# Pairing a minibinder with a bacterial Thg1 family protein

The starting design, a 63-residue minibinder, lay with its first strand along a strand of the target, a bacterial protein of the tRNA(His) guanylyltransferase (Thg1) family. All structures and binding effects described here were predicted by computer rather than measured.

Target sequence: MKFEEIEAVMRKNESLSEQYILPENFIIVRLDGRGFTKLTKEKLSLEKPFDLKFSQAMIDTTKHLFTIGFRVLYGYTQSDEISLLIHKDDQTFSRKVRKINSVLAGEASAFFSLQFQEICVFDCRTISIPNREMIADYFAGDRKIPTEIPFLPIVTGR

Starting binder: QERVFILINLDDEDEEIYELLLELIRQIVERIIESSGGKVREIKIEFEEENGGRYIQVIFEVR

In silico complex, binder last:
Amino acid sequence: MKFEEIEAVMRKNESLSEQYILPENFIIVRLDGRGFTKLTKEKLSLEKPFDLKFSQAMIDTTKHLFTIGFRVLYGYTQSDEISLLIHKDDQTFSRKVRKINSVLAGEASAFFSLQFQEICVFDCRTISIPNREMIADYFAGDRKIPTEIPFLPIVTGR
Amino acid sequence: QERVFILINLDDEDEEIYELLLELIRQIVERIIESSGGKVREIKIEFEEENGGRYIQVIFEVR
């Protein structure tokens, strides 16, 4: 098998798993602190000054995420969760779900961890939102991602 | 002590987005005030200018 043929197969296999945020849809990003959600809150609540350090670190991490290259419009944090709203016209990473998730989770985890000198990990997921009313429902409601919102990846290789 | 933090980018010049962001601010503030039942200890609303960007920052301290 020629090197060029191997490359083509590898690129095809990678592209088959690639998902994209629909054009013209807003992007809601949700990051959750993993492995430290309850334990960290329980430990921090036992140490008042450290508890304030925890919430400040969440705030600072949220602010940091506005600075890394996405067109972030709105950020929200409470407890161990961060939510972001990214503009419908943002083209960062060609709107690849994989890259958006990995970069944002990586940035949040690294930035937050440096403030405690401990390994603190966030996961990240993205939801494609087609209209402004659904955005308000997410941020003003209970922050649940509506299950009826279609996640329709564009698999045409764009 | 629990805090809710909101940050809103004011420099996006899409007028349609500006109206969305103003509506979000109003709805979130109303929701937090209503759901707290008067347990909000402090609300800070600040305009910030950092690194050429303009933002609204809202912090609620509950209990």

The binder's Phe5, Leu7 and Asn9 formed backbone hydrogen bonds with the target's Thr77, Gly75 and Leu73, respectively. On one side of this pairing, binder side chains met the target helix carrying Ile59, Lys63 and Phe66. On the other, the binder's helix 1 covered the target's Tyr74 and the helix running from Arg132 to Ala140. A binder loop lay beside the target's Arg71 and His87.

Each candidate was made by editing the incumbent, the best binder up to that point, and was compared with it.

## The far end of helix 1

Ser35Lys likely left complex formation unaffected. The binder's Ser35 had no stable partner, whereas the lysine formed a salt bridge with the target's Asp142. Exposed charge pairs compete with water and often add little, which may explain why the starting design stayed the incumbent.

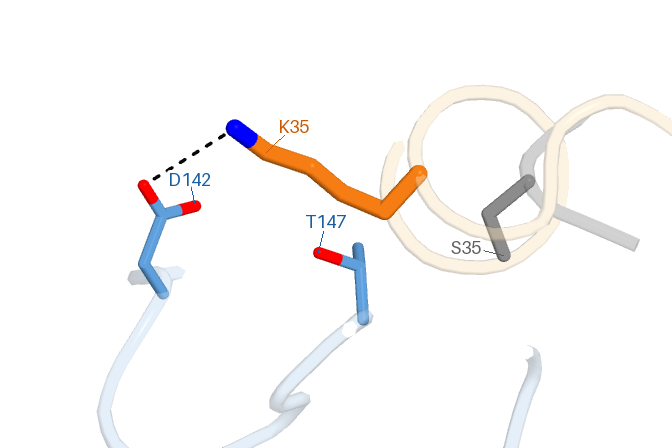
Ser35Lys near the target's Asp142 and Thr147, with the old side chain in gray, the new one in orange and target residues in blue. Only one of the repeated predictions is pictured each time, with dashes for its possible hydrogen bonds; the discussion ignores those that don't recur across predictions.

## The paired strand and its neighbors

Introducing Phe5Ser + Asp12Tyr sharply lowered the binder's predicted affinity. In strand 1, Phe5 had nestled against the target's Ile59, Thr62, Lys63 and Thr77; serine kept the backbone pairing but packed only against Ile59. In the loop, tyrosine gave up the salt bridge to the target's Arg71, and the binder's Asp14 lost its hydrogen bond to the target's His87. Either edit could have been costly.

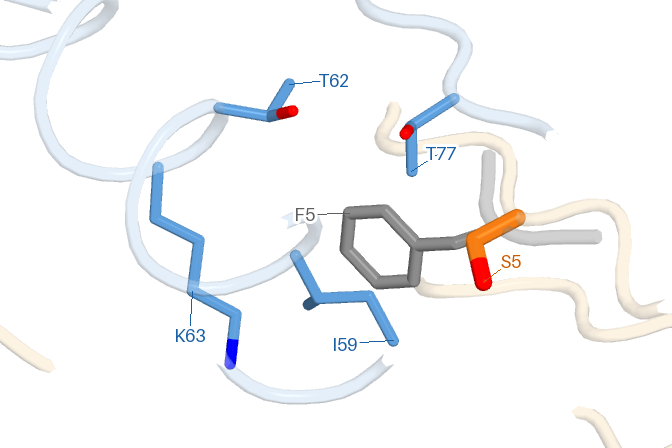
Phe5Ser with the target's Ile59, Thr62, Lys63 and Thr77.

Tyr55Ile rendered the binder less potent at binding in the model. From strand 3, Tyr55 had leaned on the target's Phe66. Isoleucine made no lasting contact, suggesting that this position needed the reach of a ring.

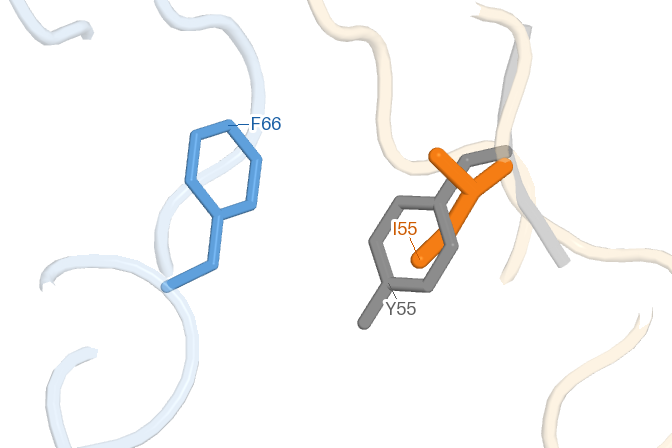
Tyr55Ile beside the target's Phe66.

Versus the incumbent, the Gln1Asn + Ile6Pro candidate was predicted to be a far weaker binder. The terminal Gln1 had only grazed the target, while Ile6 had rested on the target's Tyr74 and Tyr76. The edited binder could not be placed reliably, so its contacts were unknown. Proline, which lacks a backbone NH and distorts strands, was the likelier cause, though it was not tested alone.

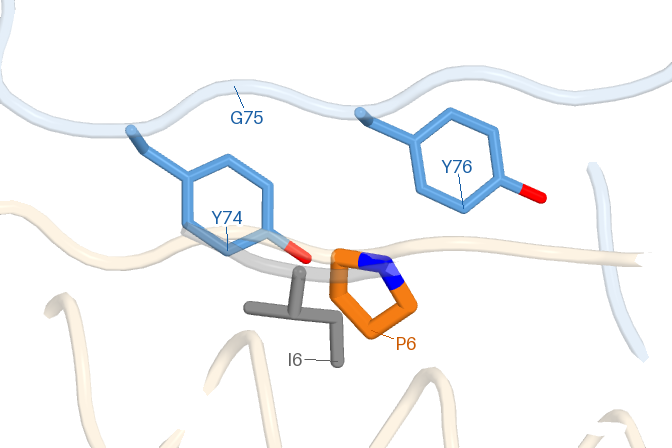
Ile6Pro with the target's Tyr74, Gly75 and Tyr76.

With Phe5Trp + Ile6Tyr, binding was expected to fall far below the incumbent's. Both larger side chains kept their target partners, but the binder shifted, and its Leu7 and Gln57 lost contact with the target's Lys63. Together, the rings may have been too bulky for the paired strand.

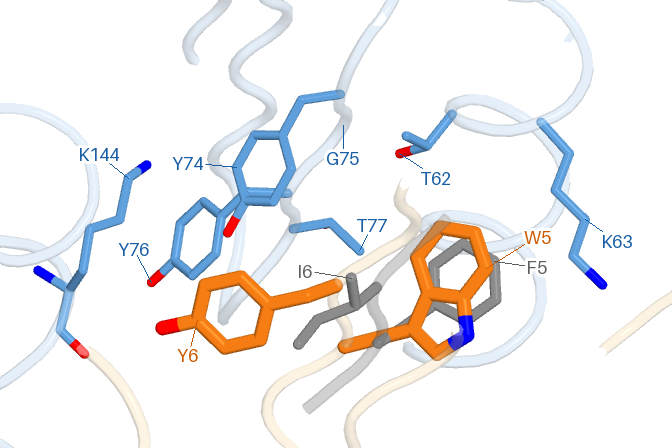
Phe5Trp + Ile6Tyr among the target's Thr62, Lys63, Tyr74, Tyr76 and Thr77.

Carrying Arg3Asp + Arg31Val, the binder was predicted to bind much as before. Aspartate in strand 1 dropped the hydrogen bonds to the target's Leu52, Ser55 and Gln56. Valine in helix 1 dropped those to the target's Tyr76 and Ala140, but also removed a positive charge near the target's Arg143. Either these bonds mattered little or the effects canceled, and neither edit was kept.

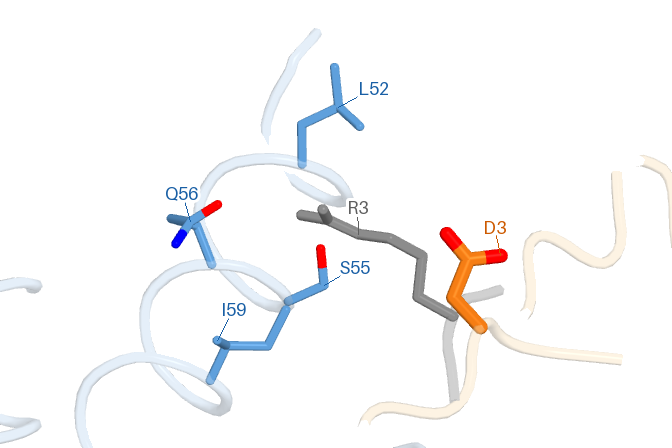
Arg3Asp near the target's Leu52, Ser55, Gln56 and Ile59.

## The face of helix 1

Ile28Trp likely made no difference to complex formation. The binder's isoleucine had touched the target's Phe139 and Ala140, while tryptophan leaned on the target's Tyr76 instead. One hydrophobic contact apparently replaced another, and the incumbent stood.

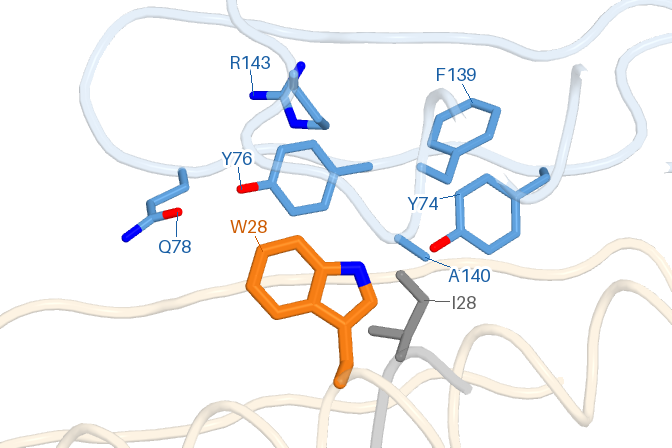
Ile28Trp among the target's Tyr74, Tyr76, Phe139 and Ala140.

Introducing Leu20Phe + Arg31Val raised the predicted affinity, and this candidate became the incumbent. The binder's Leu20 had reached only the target's Arg132, whereas phenylalanine also covered Ile135 and Ala136 on that helix. Valine barely met the target but again removed the like charge near its Arg143. Broader hydrophobic burial and reduced repulsion were both plausible causes, since neither edit was tried alone.

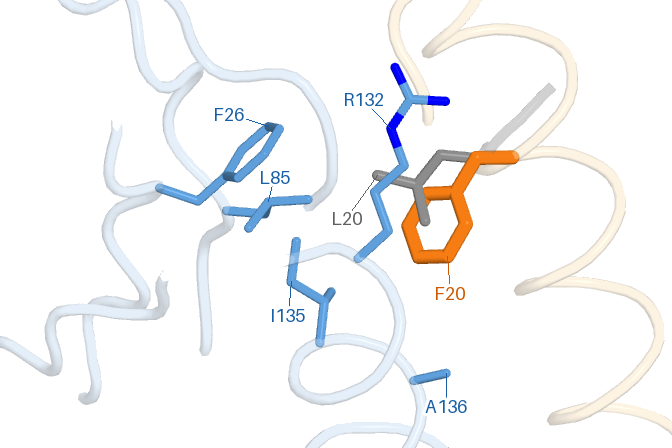
Leu20Phe with the target's Phe26, Leu85, Arg132, Ile135 and Ala136.

## Around the target's Phe66 and Thr67

Asn51Glu rendered the binder neither more nor less potent in the prediction, and was not adopted. This loop asparagine had only brushed the target's Thr67, and glutamate found no steady partner, so little seemed to be at stake.

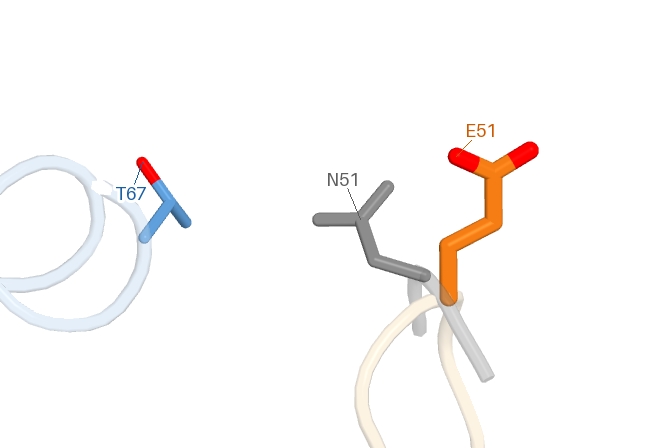
Asn51Glu near the target's Thr67.

Versus the incumbent, the Leu7Tyr candidate was modeled as the stronger binder, and it took over. Like leucine, tyrosine packed against the target's Lys63 and Phe66 and preserved the backbone bond to its Gly75. The binder's Asn9 also gained contact with that Phe66. With the partners at position 7 unchanged, the inferred benefit was a better fit of a flat ring between a lysine's aliphatic stem and another ring.

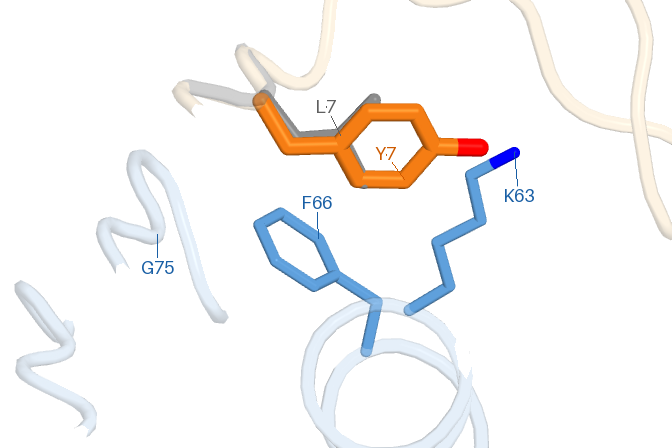
Leu7Tyr with the target's Lys63, Phe66 and Gly75.

When Asn51Glu was tried on the new incumbent, binding was expected to stay level. The faint contact with the target's Thr67 again vanished with nothing in its place, and the binder kept its asparagine.

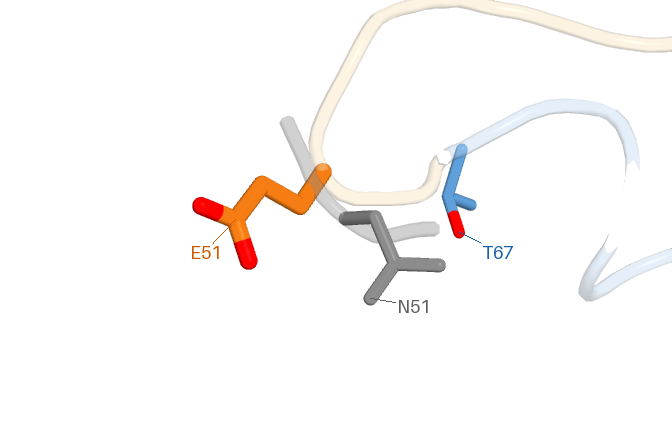
Asn51Glu beside the target's Thr67.

## The loop and the surface around the target's Tyr74

With Asp12Glu + Ile28Leu, the binder was computed to bind about as avidly as before. The loop glutamate retained the salt bridge to the target's Arg71 and the packing on its Leu73. The helix leucine met the target's Tyr74, Phe139 and Ala140, just as isoleucine did in the incumbent. These conservative edits were not carried forward.

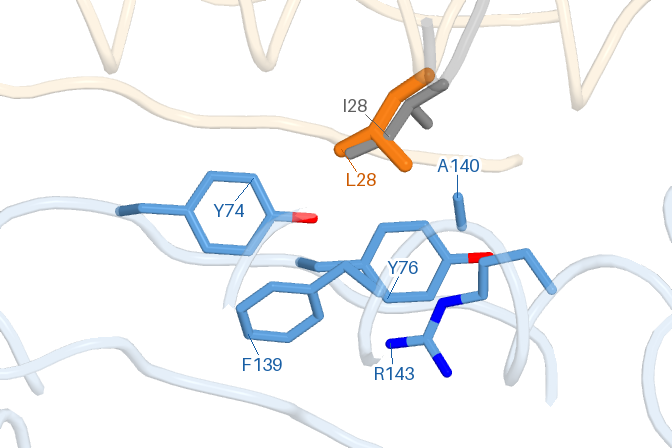
Ile28Leu among the target's Tyr74, Tyr76, Phe139 and Ala140.

Glu2Arg + Ile8Met likely favored complex formation, and both strand 1 edits entered the incumbent. Arginine surrendered a hydrogen bond to the target's Gln78 and only skimmed its Pro146. Methionine stayed on the target's Tyr74, while the binder's Leu21 gained contacts with the target's Leu73 and Tyr74. Flexible methionine may have let the helix settle closer, but the new charge could also have contributed.

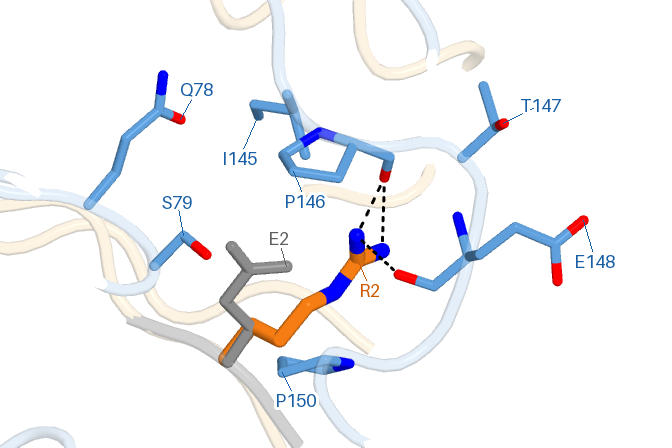
Glu2Arg near the target's Gln78, Ile145, Pro146 and Glu148.

Introducing Asp12Glu alone lowered the predicted affinity. The salt bridge to the target's Arg71 survived, but packing on its Leu73 did not, and the binder's Asp14 lost its hydrogen bond to the target's His87. The longer side chain may have displaced the loop. Its earlier tolerance came on a different incumbent and alongside Ile28Leu, so the cost seemed to depend on context.

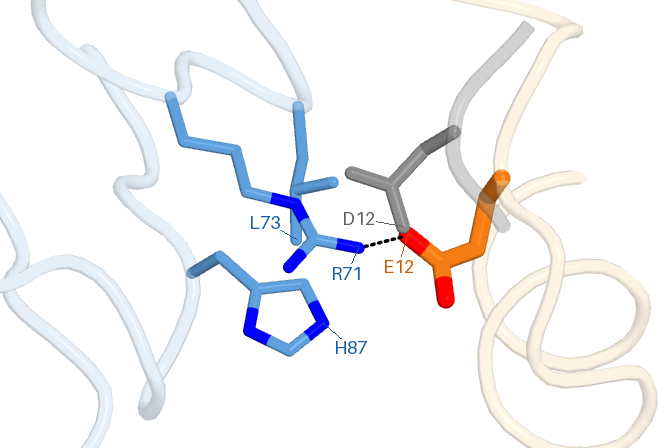
Asp12Glu with the target's Arg71, Leu73 and His87.

Glu13His rendered the binder less potent in the model. The loop glutamate had hardly touched the target's Arg71, and histidine hardly touched its Leu73. However, the binder's Asp12 came off that Leu73, and its Asp14 let go of the target's His87. The effect may have been indirect, through loop shape or the loss of negative charge near the arginine.

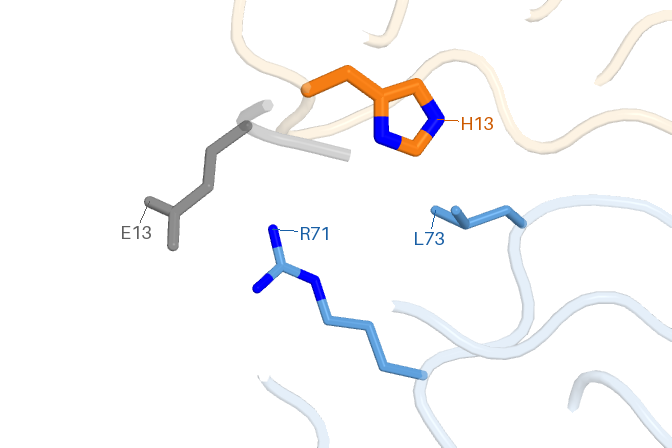
Glu13His near the target's Arg71 and Leu73.

## Both flanks of the paired strand

Versus the incumbent, the Phe5Ile + Ile25Thr candidate was predicted to be the weaker binder. Isoleucine at position 5 held the target's Ile59 and Thr77 but no longer reached its Thr62 or Lys63. In helix 1, threonine hydrogen bonded to the target's Tyr74 without the packing that Ile25 had supplied. Both edits reduced nonpolar coverage, a plausible reason for the decline.

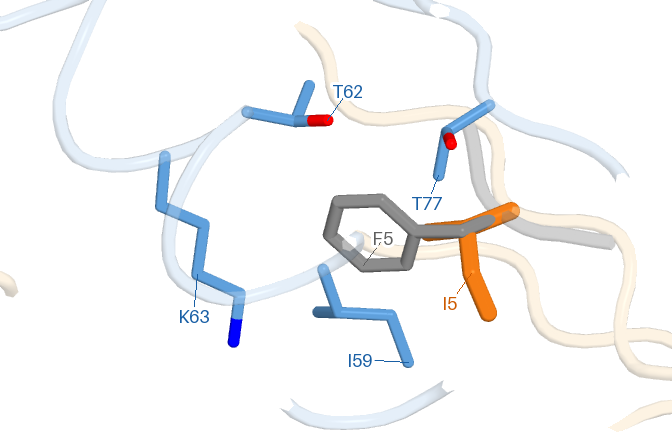
Phe5Ile with the target's Ile59, Thr62, Lys63 and Thr77.

With Tyr7Phe + Gln27Thr, binding was expected to match the incumbent's, and neither edit was retained. Phenylalanine preserved the contacts with the target's Lys63, Phe66 and Gly75, suggesting that the ring mattered more than the hydroxyl. In helix 1, threonine traded glancing contacts for packing on the target's Arg143.

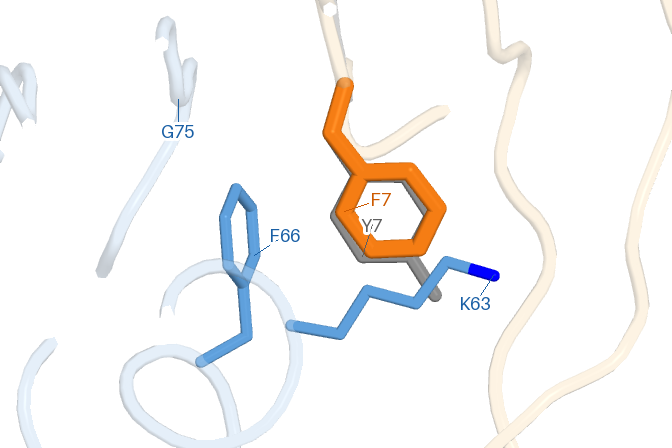
Tyr7Phe with the target's Lys63, Phe66 and Gly75.

Carrying Met8Leu + Asp12Arg, the binder was predicted to bind less avidly. Leucine barely reached the target's Tyr74, where methionine had packed. Arginine removed the salt bridge and put a positive charge near the target's Arg71, and the binder's Asp14 again lost the target's His87. The two edits' shares could not be separated.

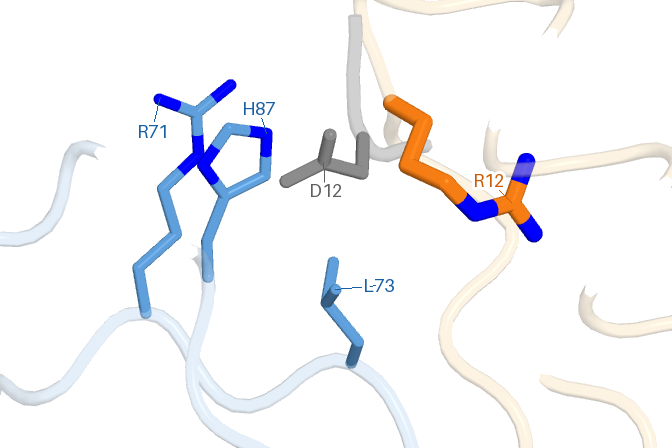
Asp12Arg with the target's Arg71, Leu73 and His87.

## What the target wants from a binder

The best design carried Glu2Arg + Leu7Tyr + Ile8Met + Leu20Phe + Arg31Val. It had a confidently modeled interface and was predicted to bind far better than the starting design.

Final binder: QRRVFIYMNLDDEDEEIYEFLLELIRQIVEVIIESSGGKVREIKIEFEEENGGRYIQVIFEVR

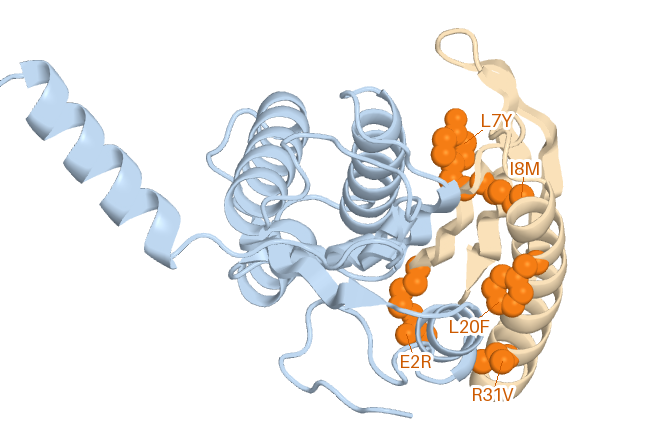
The final complex, with the target in pale blue, the binder in pale orange and the side chains that differ from the start as orange spheres.

The predictions favored an intact binder strand paired with the target's Leu73 to Thr77. Facing the target's Ile59 to Phe66, they favored phenylalanine at binder position 5, an aromatic ring at 7 and tyrosine at 55. On the other flank, they favored nonpolar cover for the target's Tyr74 and its Arg132 to Ala140 helix, supplied by the binder's Ile6, Met8, Phe20, Leu21, Leu24, Ile25 and a hydrophobic residue at 28. The binder's loop fared best with Asp12, Glu13 and Asp14, pairing with the target's Arg71 and His87.

The predictions argued against disturbing that loop or shortening Tyr55. With the caveat that these edits came in pairs, they also disfavored proline in the paired strand, a smaller residue at 5, and extra bulk at both 5 and 6. New charges at the peripheral binder positions 35 and 51 brought no predicted gain.